Nanobody substitutions against a syntaxin N-terminal domain

The target is the Syntaxin 6/10/61 N-terminal domain-containing protein of Ciona intestinalis.

Target sequence: MSVEDPFFVVKSEVEKSINNCRELHSRWRDMLNETKSMKRGDYDKVSNDLRNGLRSIEWDLEDLDETIGIVECNPAKFRIDGSELSARRDFISATRNRIVEMKNELNDPQAKAKADKLLRNNLLQNGLNHKKDKDRYSRLHIANENENNAFIDDH

Starting nanobody, numbered sequentially along the chain: QVQLVESGGGSVQAGGSLRLSCAASGNTSSLGIMGWFRQAPGKEREGVAALRTGNGRTYYADSVKGRFTVSLDNAKNTVYLQMNSLKPEDTALYYCAAQYWSFRLLWKNKDYYNYWGQGTQVTVSA

Structure prediction before any mutation:
């Protein structure tokens, strides 16, 4: 045959994409767990690259899944036995599960809250030179507030 | 069993626009991706843009993103390539092509394309 079986070529590329997403996911976790502040540009790049990578793999899995039906309808033409077909289904399923796990972590409200806090910490550091005035408020004050009420009474 | 006929090529100055058409006939319902390749003199044929027929997803080479748009008119079985902001580097023989497979990762791999048109020349002068 002059053209390679497309499943294995696509599977190989999906495996590379998964490994890249694992690296981005690890970096994303490190930013949330091992830093006291972070720049929005750095965080947005890692999280967006990870989200985009996961979406691309989802599309590739849809493409792979469509080939399962084609092969089942024409087994003699493609010369794929039941053992190989089962292995293809297993790869698709396992890869979907790995993607879902990473997506769930990215979408976790506690992870979002932690990211927001770290981004706020970076903004506060950038604003330190505006605090020369000894403001007697100390650590409780919120810009202009607000949006909302400051919690003045808690201390 | 599928025939592809391109039209719309021609000469234009840099910055101009052209729209290529590719009329498909025959057993077109089996096609998973339809797209465009180009070949400049002395270079290999390269993927430009493609469309996944089942859901309308589009793919573009980095060199043409934002300038070229691929689309499909199902009623006419015709795929189009709208080329805006043309550059002299876009000068090439443009081929319509189609394949049975629907893989995003194979959209620019010419070896998986089953059907090819004869090409239409696009010339962009400085």
């Amino acid at each position: 045959m002059s053209v390679e079986d497309p499943f294995f070529v696509v599977k190989s590329e999906v495996e590379k994409s998964i490994n890249n997403c694992r690296e981005l996911h690890s970096r994303w976790r490190d930013m949330l767990n091992e830093t006291k502040s972070m720049k929005r540009g750095d965080y947005d790049k890692v999280s967006n690259d990870l989200r985009n990578g996961l979406r691309s793999i989802e599309w590739d899995l849809e493409d792979l899944d469509e080939t399962i039906g084609i092969v089942e309808c024409n087994p003699a033409k493609f010369r794929i036995d039941g053992s190989e077909l089962s292995a293809r289904r297993d790869f698709i399923s396992a890869t979907r599960n790995r993607i879902v796990e990473m997506k769930n972590e990215l979408n976790d409200p506690q992870a979002k809250a932690k990211a927001d806090k770290l981004l706020r910490n970076n903004l506060l550091q950038n604003g330190l030179n505006h605090k020369k005035d000894k403001d007697r408020y100390s650590r409780l004050h919120i810009a202009n507030e607000n949006e909302n009420n400051a919690f003045i009474d808690d201390h | 069993q599928v025939q592809l006929v391109e039209s719309g090529g021609g000469s234009v100055q840099a910055g101009g626009s052209l729209r290529l058409s590719c009329a498909a006939s025959g057993n077109t319902s089996s096609l998973g991706i339809m797209g465009w390749f180009r070949q400049a003199p002395g270079k290999e044929r390269e993927g430009v843009a493609a469309l996944r027929t089942g859901n309308g997803r589009t793919y573009y080479a980095d060199s043409v993103k934002g300038r070229f748009t691929v689309s499909l008119d199902n009623a006419k079985n015709t795929v189009y390539l709208q080329m805006n902001s043309l550059k002299p580097e876009d000068t090439a023989l443009y081929y319509c092509a189609a394949q049975y497979w629907s893989f995003r990762l194979l959209w620019k791999n010419k070896d998986y394309y089953n059907y090819w048109g004869q090409g239409t020349q696009v010339t962009v002068s400085a």

All structures and binding outcomes here are computed, and none has been checked by experiment.

1. Problem: Is the predicted effect of G54S+F103L on affinity positive, negative, or null? Solution: Positive, and this variant becomes the incumbent, the best design so far. In CDR3, Leu103 packs against the same helical target residues as the phenylalanine did: Pro6, Val10, Asp63, Leu64 and Thr67. In CDR2, Ser54 grazes target Glu66, whereas glycine had no steady contact. These similar contacts hardly explain the gain, and neither substitution can be credited alone.

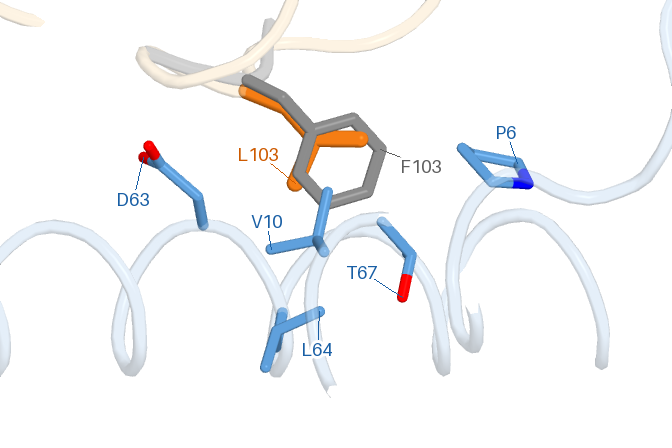
F103L beside target Pro6, Val10, Asp63, Leu64 and Thr67, with the old side chain gray, the new one orange and target residues blue. Each close-up shows one of several predicted models, with close polar atoms joined by dashes; the discussion ignores those that don't recur across predictions.

2. Problem: Does Y100L+S102I damage the modelled interface? Solution: Yes, binding likely suffers, and the incumbent stays. In CDR3, position 100 trades a faint touch on target Ile70 for packing on Val3. Ile102 replaces serine's hydrogen bond to target Glu66 with packing on Asp63 and Glu66. A branched hydrocarbon may suit those acids poorly, though either substitution could be responsible.

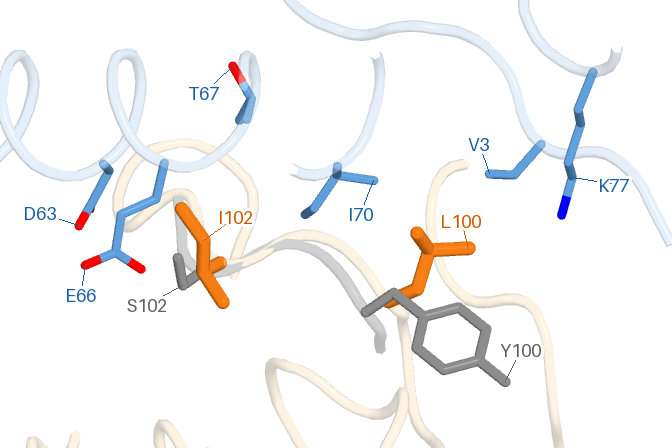
Y100L+S102I with target Val3, Asp63, Glu66, Thr67, Ile70 and Lys77.

3. Problem: Is L103Q+L105H expected to hold the target more firmly than the incumbent does? Solution: No, less firmly, so it is dropped. Gln103 keeps target Val10 and Asp63 but loses Pro6, Leu64 and Thr67. Also in CDR3, His105 retains leucine's packing on target Glu13 and Asp60 and adds a hydrogen bond to Asp60. That bond may not repay the cost of a polar amide in a largely nonpolar patch.

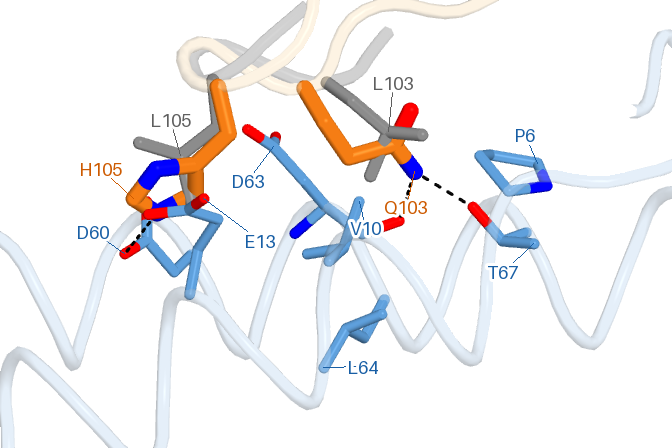
L103Q+L105H with target Pro6, Val10, Glu13, Asp60, Asp63, Leu64 and Thr67.

4. Problem: Is predicted binding improved by S54T+D111S? Solution: It appears not; little changes, and the incumbent remains. Before and after, binder position 54 only brushes target Glu66, and CDR3 position 111 only brushes target Val3. Both seem too peripheral for these swaps to matter.

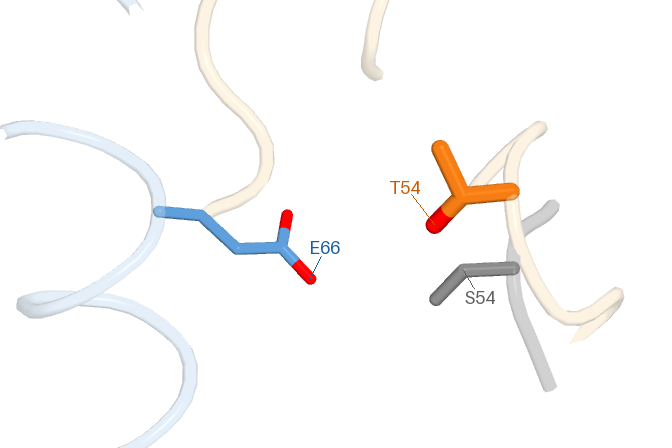
S54T beside target Glu66.

5. Problem: Is the computed effect of R52N+L105A on affinity positive, negative, or null? Solution: Negative, so neither is kept. In CDR2, Arg52 forms salt bridges with target Asp63 and Glu66, while the shorter, neutral asparagine makes no steady contact. Ala105 packs on target Val10 instead of Glu13 and Asp60, and binder Leu103 loses target Leu64. The missing charge pairing is a plausible cause, though it is not isolated.

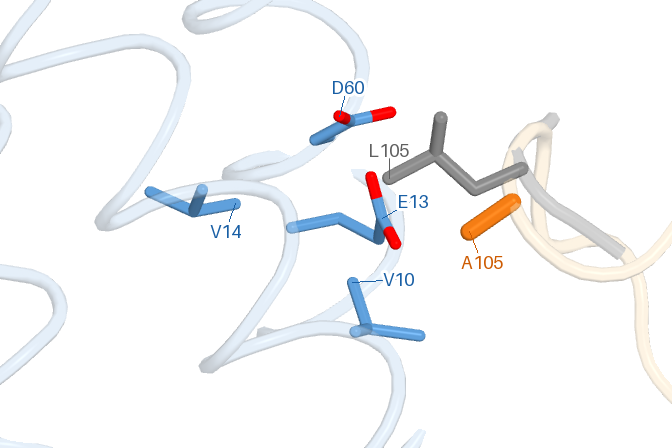
L105A with target Val10, Glu13, Val14 and Asp60.

6. Problem: Does D111N harm the predicted interface? Solution: No, binding likely holds, but without a gain the incumbent stands. The binder's aspartate only skims target Val3, and asparagine has no lasting contact. The charge here appears dispensable.

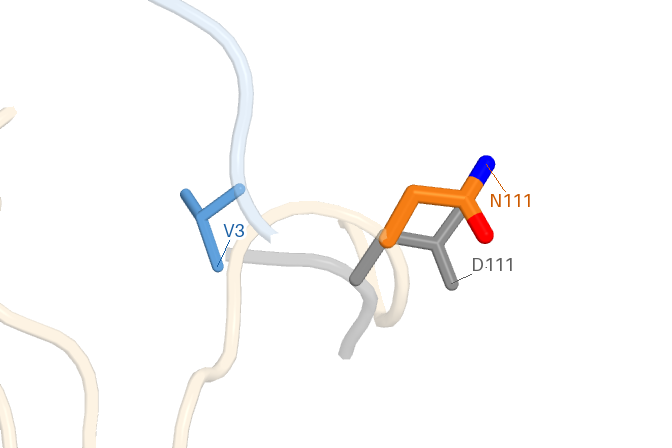
D111N near target Val3.

7. Problem: Does L103A give a firmer modelled grip than the incumbent's? Solution: No, a looser one, and leucine stays. Of leucine's five target partners, alanine keeps only Asp63, and binder Arg57 in CDR2 loses target Trp59. Binder Arg104 gains a hydrogen bond to target Ser56, and binder Tyr112 gains packing on Val9, without making up the loss. This lone substitution suggests that a methyl group is too small to fill the patch.

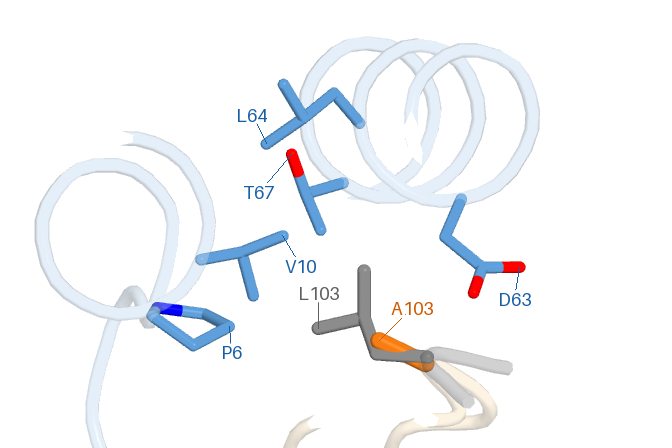
L103A with target Pro6, Val10, Asp63, Leu64 and Thr67.

8. Problem: Is the binder improved by L103F+L106S? Solution: It appears not; predicted binding worsens greatly, and the variant is discarded. In CDR3, Ser106 gives up leucine's packing on target Pro6 and Val10. Phe103 misses target Leu64 and Thr67, and binder Leu105 loses target Asp60. Phenylalanine reaches all of the patch in the starting design, so suspicion leans toward the small, polar serine.

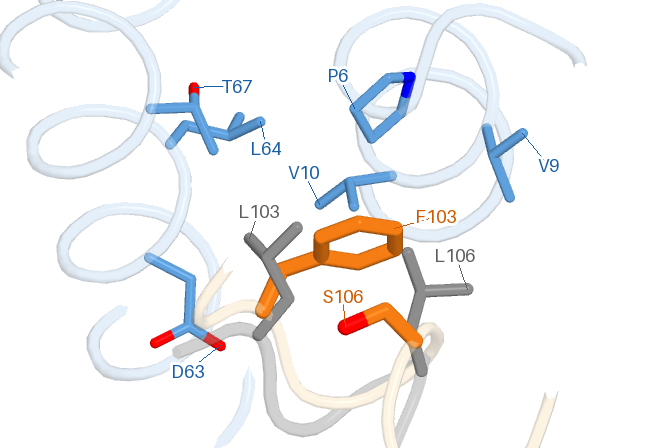
L103F+L106S with target Pro6, Val9, Val10, Asp63, Leu64 and Thr67.

9. Problem: Is the expected effect of Y100F+L103G on affinity positive, negative, or null? Solution: Negative, leaving the incumbent in place. Phe100 packs on target Lys77, whereas tyrosine grazed Ile70. Gly103 abandons leucine's packing and only skims target Asp63, while binder Arg57 loses target Trp59. The resemblance to L103A points toward the missing side chain.

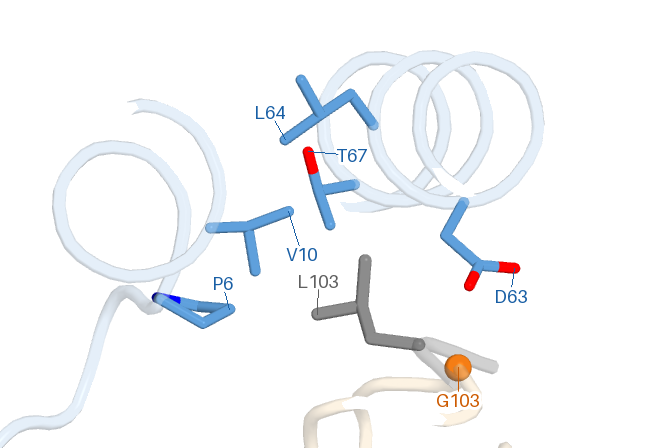
L103G with target Pro6, Val10, Asp63, Leu64 and Thr67.

10. Problem: Does L106M+Y112N damage the computed interface? Solution: Yes, binding likely suffers badly, so both are rejected. Met106 keeps target Pro6 but exchanges Val10 for Val9. In CDR3, Tyr112 packs on Pro6 and on Val3 of the target's N-terminal loop, whereas asparagine scarcely reaches Pro6. Binder Tyr100 gains target Lys77. Losing the ring's broad cover probably hurts, although methionine may contribute.

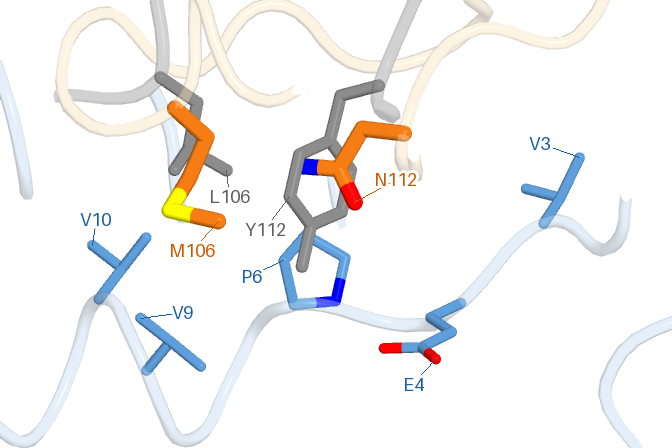
L106M+Y112N with target Val3, Glu4, Pro6, Val9 and Val10.

11. Problem: Is the target predicted to be bound more firmly with Q99N+S102P? Solution: Yes, more firmly, making this the new incumbent. CDR3 position 99 has no steady target contact either way. Pro102 trades serine's hydrogen bond to target Glu66 for packing on Glu66 and Ile70. Binder Tyr100 gains target Phe78, Leu105 gains Val10, and Tyr112 hydrogen-bonds to the Glu4 backbone, although Leu103 loses Leu64. Proline may stiffen the loop in a useful shape, but Asn99 could also help indirectly.

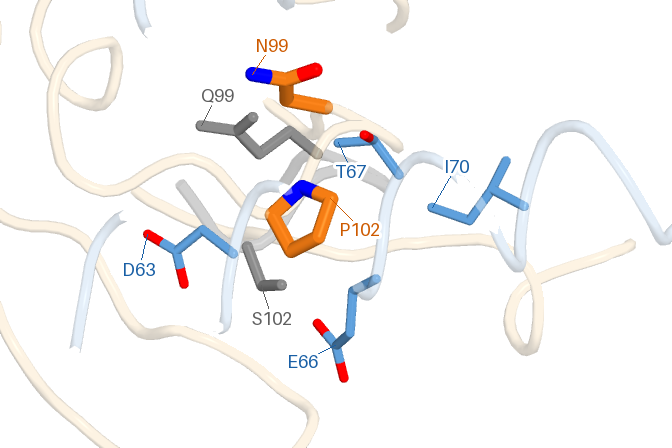
Q99N+S102P with target Asp63, Glu66, Thr67 and Ile70.

12. Problem: Does R52N+L106M improve the binder? Solution: It appears not; modelled binding weakens, and the incumbent holds. Asn52 only grazes target Asp63 and Glu66, losing both salt bridges, though binder Arg57 now pairs with Asp63. Met106 leaves target Pro6 and Val10 for Val9. Binder Tyr100 loses target Phe78, and Tyr112 loses Val3 and its bond to Glu4. Both charge pairing and nonpolar packing erode, so either substitution may be costly.

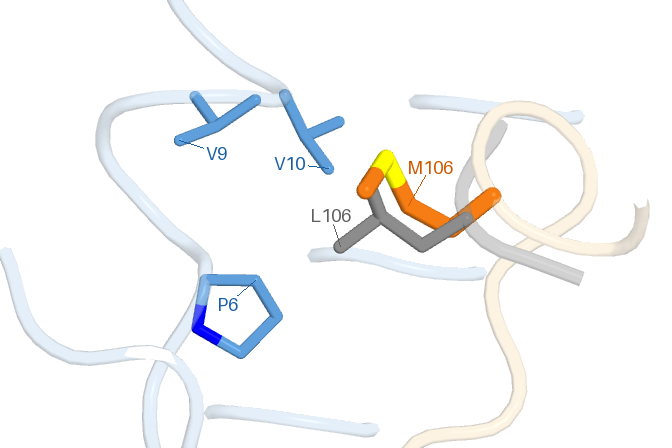
L106M with target Pro6, Val9 and Val10.

13. Problem: Is the predicted effect of L103W on affinity positive, negative, or null? Solution: Negative, so leucine is retained. Tryptophan keeps leucine's target partners and adds Phe7 and Leu64. Binder Arg52 gains a hydrogen bond to the target Glu62 backbone, and Arg104 packs on Trp59. However, binder Pro102 loses target Ile70, Leu106 loses Val10, and Tyr112 loses its bond to Glu4. The bulky ring seems to win contacts at its neighbours' expense.

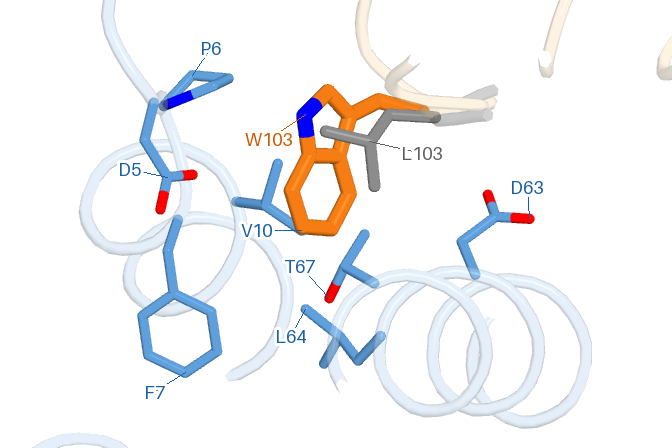
L103W with target Asp5, Pro6, Phe7, Val10, Asp63, Leu64 and Thr67.

14. Problem: Does P102Y+L103P harm the modelled interface? Solution: Yes, binding likely suffers severely, and the pair is dropped. In the incumbent, Pro102 rests on target Glu66 and Ile70, and Leu103 on Pro6, Val10, Asp63 and Thr67. The variant cannot be placed reliably on the target, so its contacts are unknown. Shifting the proline and adding a large ring might distort CDR3.

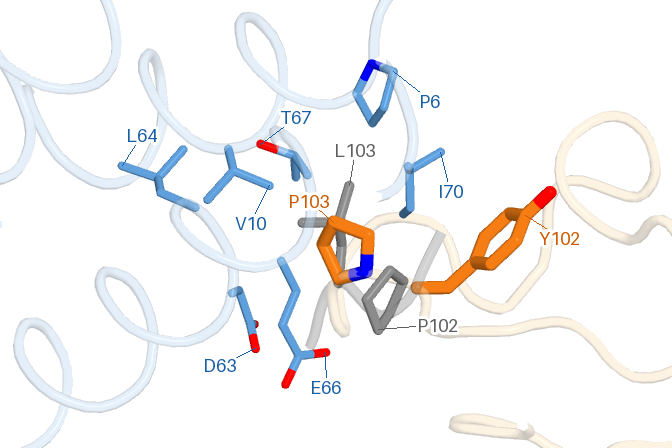
P102Y+L103P with target Pro6, Val10, Asp63, Leu64, Glu66, Thr67 and Ile70.

15. Problem: Is P102Y+L103V expected to grip the target more firmly than the incumbent does? Solution: No, far less firmly, and it is set aside. Replacing the same two packing residues again yields no trustworthy binding arrangement. The shared Tyr102 may be too bulky, but valine and proline also have less reach than leucine, so the cause remains unresolved.

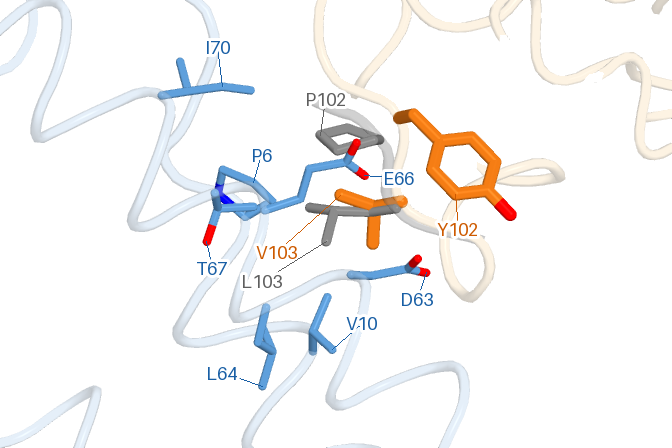
P102Y+L103V with target Pro6, Val10, Asp63, Leu64, Glu66, Thr67 and Ile70.

16. Problem: Is predicted binding improved by R52K? Solution: It appears so, and the variant becomes the incumbent. Binder Lys52 preserves arginine's salt bridges to target Asp63 and Glu66, consistent with these acids favoring a long, positive side chain. The unchanged contacts do not explain lysine's advantage.

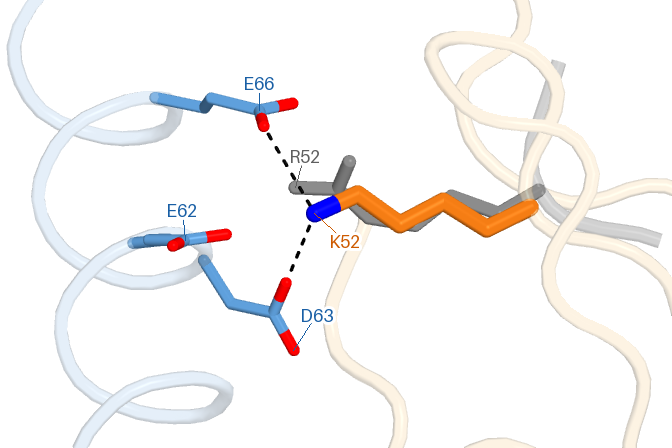
R52K with target Glu62, Asp63 and Glu66.

The best design carries R52K+G54S+Q99N+S102P+F103L and is predicted to bind far better than the start, with a confidently modelled interface.

Final sequence: QVQLVESGGGSVQAGGSLRLSCAASGNTSSLGIMGWFRQAPGKEREGVAALKTSNGRTYYADSVKGRFTVSLDNAKNTVYLQMNSLKPEDTALYYCAANYWPLRLLWKNKDYYNYWGQGTQVTVSA

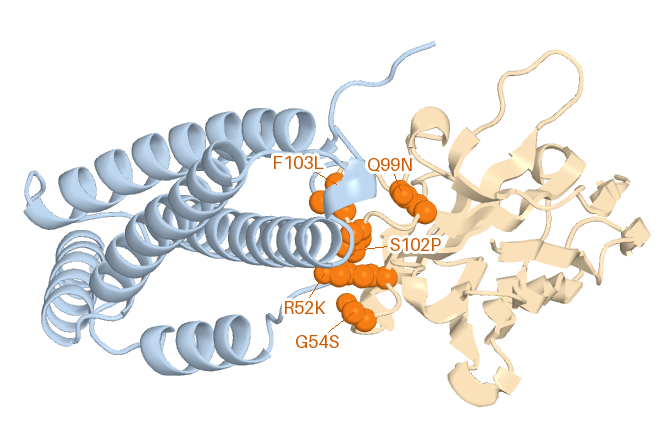
The whole final complex, with the target pale blue, the binder pale orange and side chains that differ from the start as orange spheres.

The predictions favor nonpolar CDR3 side chains over the target's Pro6 and Val10, with positive charges facing its acidic helix. Binder position 103 does best with leucine, rather than something tiny, polar or as large as tryptophan. Leu105 and Leu106 add cover on target Val10, Tyr112 covers the N-terminal loop, and compact Pro102 sits against Glu66 and Ile70, though these preferences rest on paired substitutions. Binder position 52 favors lysine opposite target Asp63 and Glu66.

Three binder residues contribute contacts but are never varied: Trp101 packs on target Pro6, Thr67, Ile70, Val71 and Phe78, Arg104 pairs with Asp60, and Arg57 rests on Trp59. Binder positions 54 and 111 tolerate the small polar swaps tried. The predictions discourage variants that remove the charge at 52, put small polar residues at 106 or 112, or combine tyrosine at 102 with a shorter side chain at 103.